# Designing a minibinder against a response regulator receiver domain

The target is a response regulator receiver domain-containing protein from Thiohalophilus: MSRAQTNHQGTLLILEKDEHTAYLLDYLLSREGYSVISTTDCEIASQLLAKIPPTSMIFLDVAFCSDGQCRFMDTLRHIPAWRDTPVLLLAEHYTMEDVSNGLQAGANDYIVQPFHHAELLKQIKRYSLKLHHA

The starting minibinder has 73 residues: SNREKLEELLEKVKEIRERAREKGKKSHEKLADFIIRRLEHMLEYAEKNGGVDDYTVEEMDFLYDRLMRRLRQ

Folding the sequences together gives this model.
């Protein structure tokens, strides 16, 4: 597991089935000063929810919301520490049913690939948590 | 120009995709196709916005390097 560089921007969790998308996101977000934890494996991501503090935001591939189920979101929203963590769905043009499933399960918004890096950063600024809960 | 750099890169990756397809190298073809989709999007962005920044070129170079490393496997 590659350790993300920590600085003043916070930590982001990425669950993305496509390794190339995950690789790109790690690059873009790390370059902006975020600590990035990424995995392509839903079970690993679920285990992390018990092991690390809530991140500022989660990026969730809509592939994990197919067939009318979004188990990762269901797990996430039933953990009190993670209840308010923003989730941005990573979608393709052809995946709007999966987007709907994810939004119904509690995700906050979505972004359609391919996207320009400025669009990604705009969404992060809109939703990210710094994890400074009083 | 940054647009010309992206266009040159697109041509290179399309050639790589075609060779991967001919050899049945599906993993290489998939990565090449991922990169092509992003290059085409960035070129459309450049058309609408009068260009692309150095950050975009660096991003595409980063992905191209990943492809080249996979080919040398």

The site on the target includes helical residues from E19 to R31, D18 just before them, E92 on a strand, and the P114–H116 loop leading into H117. The binder faces it with its second and third helices. All structures and binding effects described here are computed, and none is an experimental measurement.

Each mutant carries binder replacements made on the reference, the best design so far.

## 1. Positions 62 and 63

What does F62->W/L63->V do in the third helix?

Prediction: The mutant is a poorer predicted binder. W62 keeps phenylalanine's contacts with target Y23 and Y27 and adds L24, but the shorter V63 only grazes L24, where leucine packs. Binder R66 loses its salt bridge to target E19, while H41 and Y45 gain contact with target E119. Neither replacement can be blamed individually, and the starting design remains the reference.

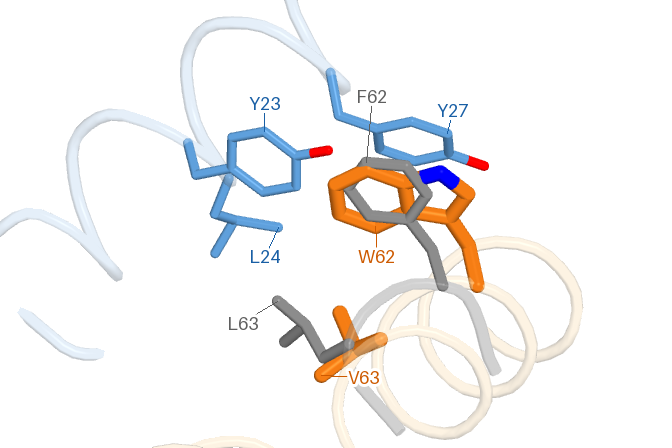
F62->W/L63->V beside target Y23, L24 and Y27, with old side chains gray, new ones orange and target residues blue. Only one of the repeated predictions is pictured each time, with dashes for its possible hydrogen bonds; some don't hold up in repeat predictions, and the text doesn't count them.

## 2. Positions 34 and 38

How does F34->W/R38->Q in the second helix compare?

Prediction: Predicted affinity is higher. Like phenylalanine, W34 packs against target H20 and T21, but it also reaches L24 and hydrogen-bonds to D18, which its ring NH allows. Q38 rests on target P114, giving up arginine's packing on L24 and hydrogen bond to the F115 backbone. Binder H41 gains a hydrogen bond to the P114 backbone, while R37 and E58 lose salt bridges to target E92 and R31. Credit belongs to the pair, and both enter the reference.

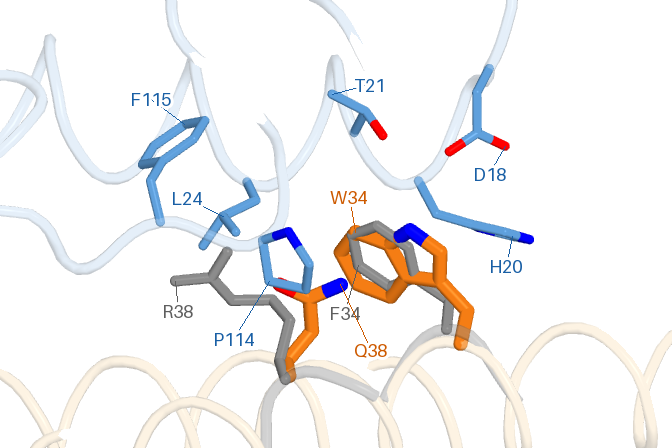
F34->W/R38->Q with target D18, H20, T21, L24, P114 and F115.

## 3. Position 63

What follows from L63->Q in the third helix?

Prediction: This is a poorer predicted binder, so L63 stays. Leucine packs on target L24, whereas glutamine merely brushes Y23 and L24. Among other rearrangements, the salt bridge from binder R66 to target E19 disappears. A polar amide is probably a weaker partner for the nonpolar L24.

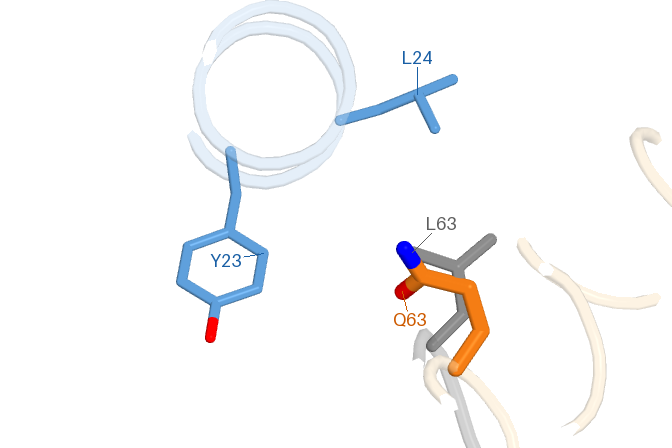
L63->Q near target Y23 and L24.

## 4. Position 53

How does D53->Y, in the loop before the third helix, affect binding?

Prediction: Predicted affinity is far lower, and D53 is retained. Aspartate hydrogen-bonds to target H117. With tyrosine, the binder cannot be placed reliably, so the new contacts are unknown. Losing the small carboxylate may be the cause.

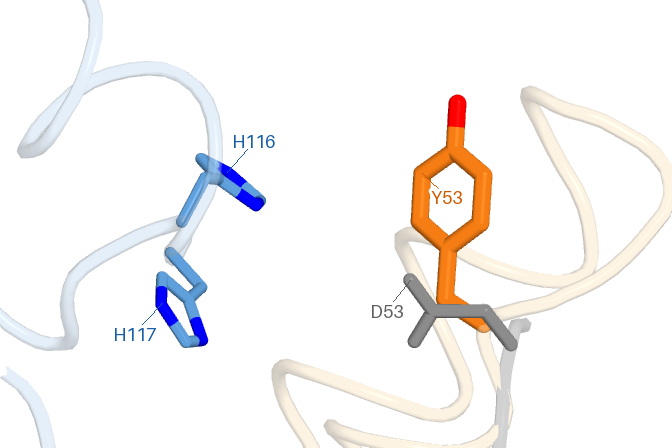
D53->Y beside target H116 and H117.

## 5. Position 53

What about D53->S in the same loop?

Prediction: The mutant is a much poorer predicted binder, leaving the reference unchanged. Serine makes no consistent target contact in place of aspartate's hydrogen bond to H117. Since both a small and a large side chain fare badly, aspartate's charge or geometry seems to matter more than size alone.

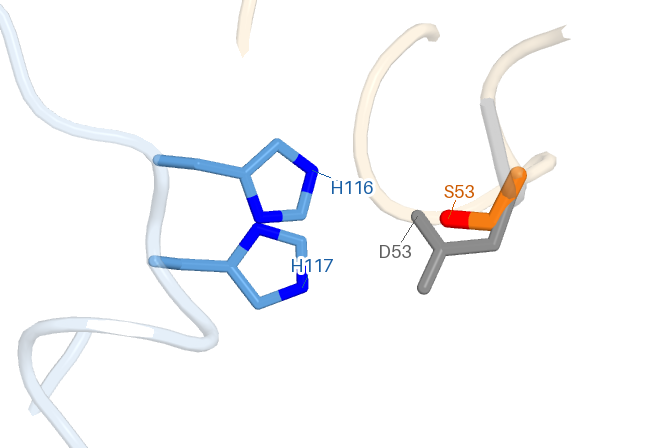
D53->S beside target H116 and H117.

## 6. Position 56

What is the effect of T56->H, early in the third helix?

Prediction: Predicted affinity is much lower, so T56 remains. Threonine hydrogen-bonds to target H116, while the histidine mutant has no dependable binding arrangement. Histidine can form hydrogen bonds too, but may be unable to reproduce the geometry of threonine's short hydroxyl side chain.

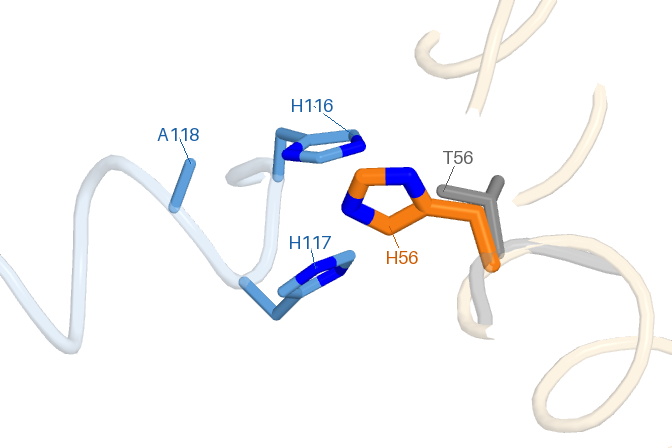
T56->H laid onto the earlier design's pose, with target H116, H117 and A118.

## 7. Positions 56 and 63

How does T56->N/L63->M fare in the third helix?

Prediction: The pair makes a far poorer predicted binder and is dropped. N56 only skims target F115 and H116, without threonine's hydrogen bond. M63 extends leucine's L24 contact to target H20 and Y23, but the binder shifts, and its Q38 and H41 lose contacts with the target's P114–F115 loop. The lost hydrogen bond is a plausible cause, though the two effects are not separated.

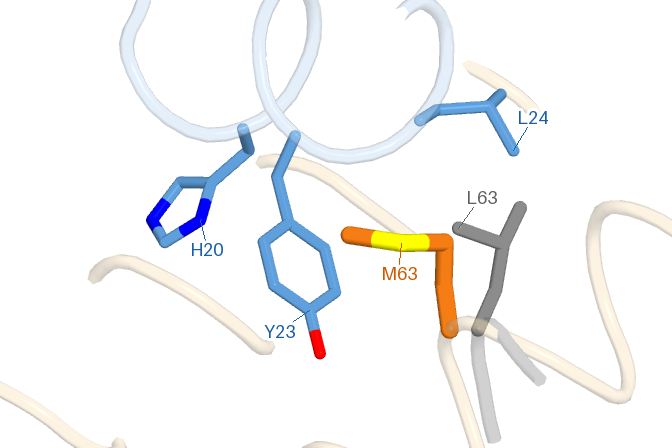
L63->M with target H20, Y23 and L24.

## 8. Position 45

What does Y45->E do, late in the second helix?

Prediction: Predicted affinity is far lower, and Y45 stays. Tyrosine packs against target H116, but glutamate finds no lasting partner. The binder moves: its S27 and K30 gain contacts around target E16, D18 and T21, while W34 leaves target H20, and Q38 and H41 lose contacts with P114. The tyrosine ring may help hold the binder's orientation.

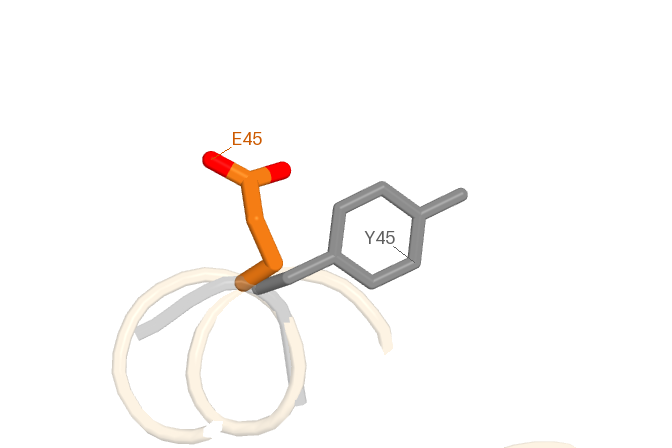
Y45->E with the old binder laid onto the new pose and no target residue close enough to be drawn.

## 9. Position 63

How does L63->K compare with the reference?

Prediction: It is a much poorer predicted binder, and leucine is kept. Where L63 packs on target L24, the lysine mutant yields no trustworthy pose. Together with the glutamine result, this suggests a nonpolar spot that accepts a charge even less readily than an amide.

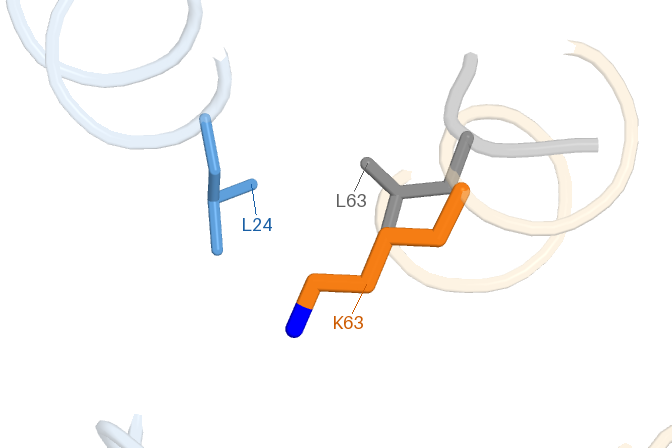
L63->K next to target L24.

## 10. Position 34

What happens with W34->Y in the second helix?

Prediction: Predicted affinity is about the same, and W34 remains. Tyrosine preserves packing on target H20 and T21, loses L24, and hydrogen-bonds to T21 instead of D18. Either aromatic ring appears to serve this surface.

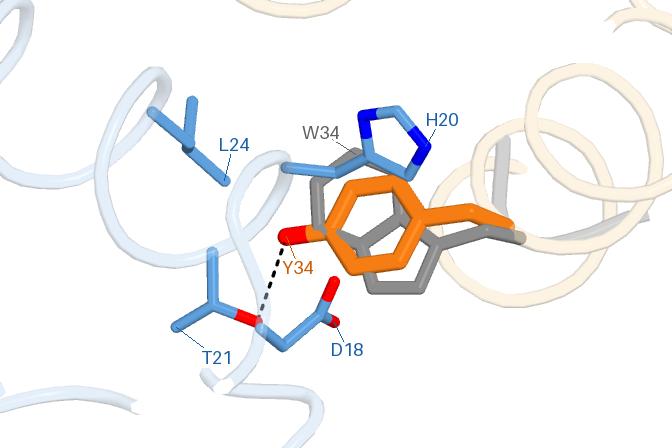
W34->Y among target D18, H20, T21 and L24.

## 11. Position 58

What does E58->W do in the third helix?

Prediction: The result is a far poorer predicted binder, so E58 is retained. Glutamate touches target Y27 and R31 only lightly in this reference, and tryptophan makes no stable target contact. These contacts do not explain so large a drop, although losing a negative charge near R31 may contribute.

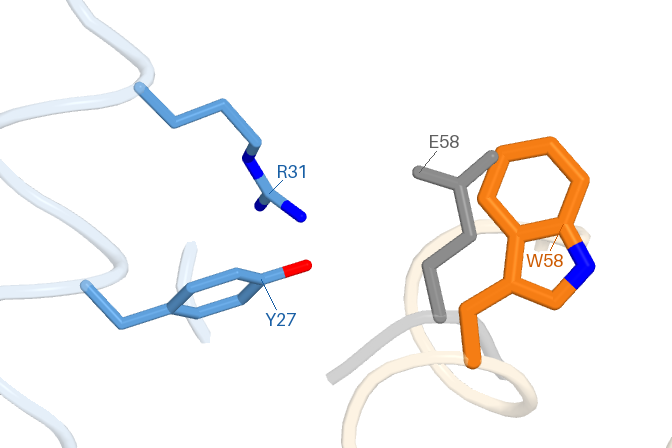
E58->W near target Y27 and R31.

## 12. Position 41

How does H41->F in the second helix change binding?

Prediction: The mutant is a better predicted binder and becomes the reference. Histidine packs on target P114 and F115 and hydrogen-bonds to the P114 backbone. Phenylalanine gives up that bond but extends the packing to H116, and binder E58 regains its salt bridge to target R31. A nonpolar ring seems to suit this run of ring-bearing residues better than a polar one.

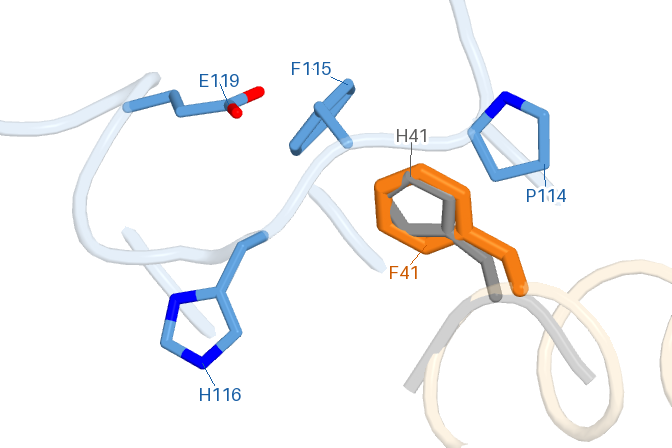
H41->F with target P114, F115, H116 and E119.

## 13. Position 45

What is the outcome of Y45->H?

Prediction: Predicted affinity is much lower, so the reference keeps Y45. Histidine fails to maintain tyrosine's packing on target H116. The binder slides much as it does with glutamate: its S27 and K30 engage target E16, D18 and T21, while W34 leaves H20, and Q38 and F41 leave P114. A smaller, more polar ring is apparently not enough.

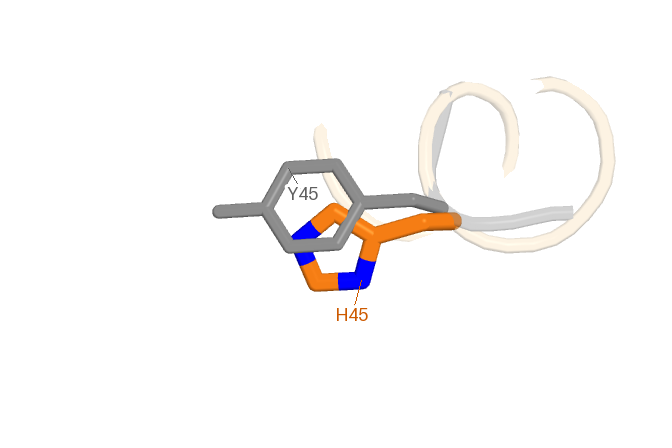
Y45->H with the old binder laid onto the new pose and no target residue near enough to show.

## 14. Positions 30 and 62

What does K30->Y/F62->V do, with one replacement in each interface helix?

Prediction: This is a much poorer predicted binder, and neither replacement is kept. In the reference, K30 has no regular target partner, while F62 packs against target Y23 and Y27. The mutant cannot be positioned with confidence. Valine may be too small to span both tyrosines, but an effect of Y30 cannot be excluded.

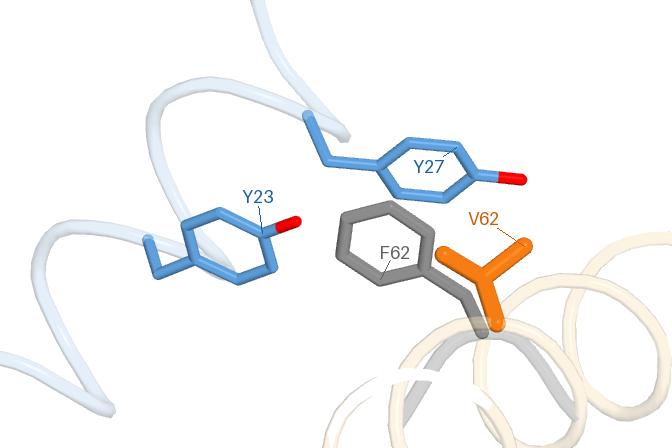
F62->V laid onto the earlier design's pose, with target Y23 and Y27.

## 15. Position 59

How does E59->I fare in the third helix?

Prediction: Predicted affinity is higher, and I59 joins the reference. Glutamate lies against target L24 and L28, placing a charged side chain beside two leucines. Isoleucine keeps L28 and exchanges L24 for H117. The gain probably comes from matching a largely nonpolar patch with a nonpolar side chain.

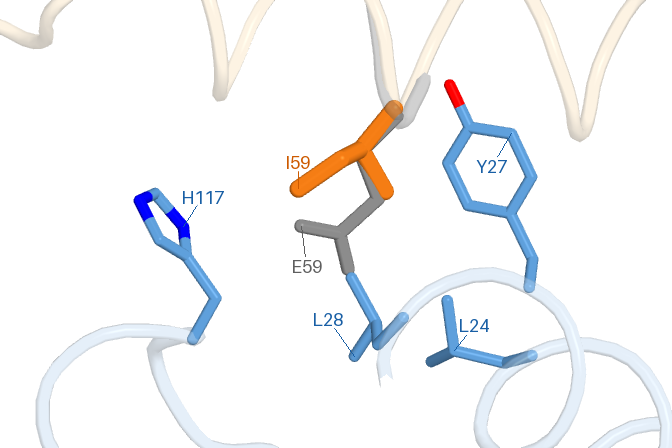
E59->I among target L24, Y27, L28 and H117.

## 16. Position 34

What does W34->F, which restores the starting residue, do now?

Prediction: The mutant is a comparable predicted binder, and W34 stays. Phenylalanine keeps target H20 and L24 and adds T21, but lacks the hydrogen bond to D18. Binder I59 gains target Y27, while Q38 loses P114 and T56 loses its bond to H116. The D18 bond thus looks dispensable here, which cautions against crediting tryptophan for the gain in mutant 2.

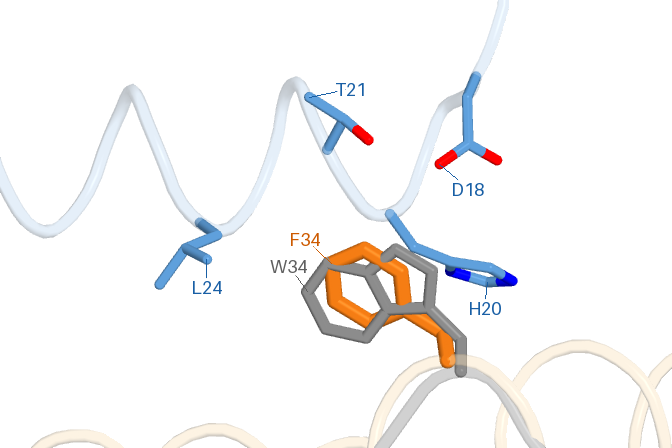
W34->F with target D18, H20, T21 and L24.

## What this target wants from a binder

The best design is mutant 15, which carries F34->W/R38->Q/H41->F/E59->I. It is a far better predicted binder than the start, and its interface is modelled with confidence.

Its sequence is: SNREKLEELLEKVKEIRERAREKGKKSHEKLADWIIRQLEFMLEYAEKNGGVDDYTVEIMDFLYDRLMRRLRQ

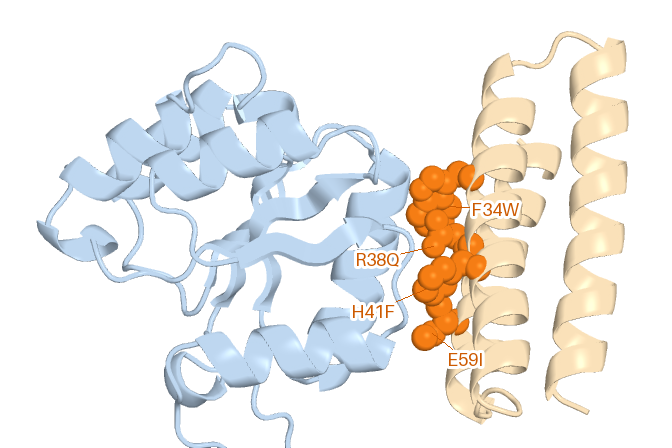
The whole final complex, with the target pale blue, the binder pale orange and side chains that differ from the start as orange spheres.

On the binder's second helix, the predictions favor aromatic rings: tryptophan, tyrosine or phenylalanine at 34 against target H20, phenylalanine at 41 along P114–H116, and tyrosine at 45 on H116. Q38 sits on target P114, though it is never tested alone. On the third helix, they favor nonpolar side chains, with isoleucine at 59 against target L28 and leucine at 63 near L24. F62 covers target Y23 and Y27, but its replacements come only in pairs.

The predictions also favor keeping binder D53 and T56, the hydrogen-bond partners of target H117 and H116, and E58 opposite R31. Binder R37, R66 and R70 form further salt bridges with target E92 and E19, whose individual worth is untested.

The changes to avoid, by these predictions, are polar or charged side chains at 63, glutamate or histidine at 45, tryptophan at 58, and exchanges that remove the hydrogen bonds at 53 and 56.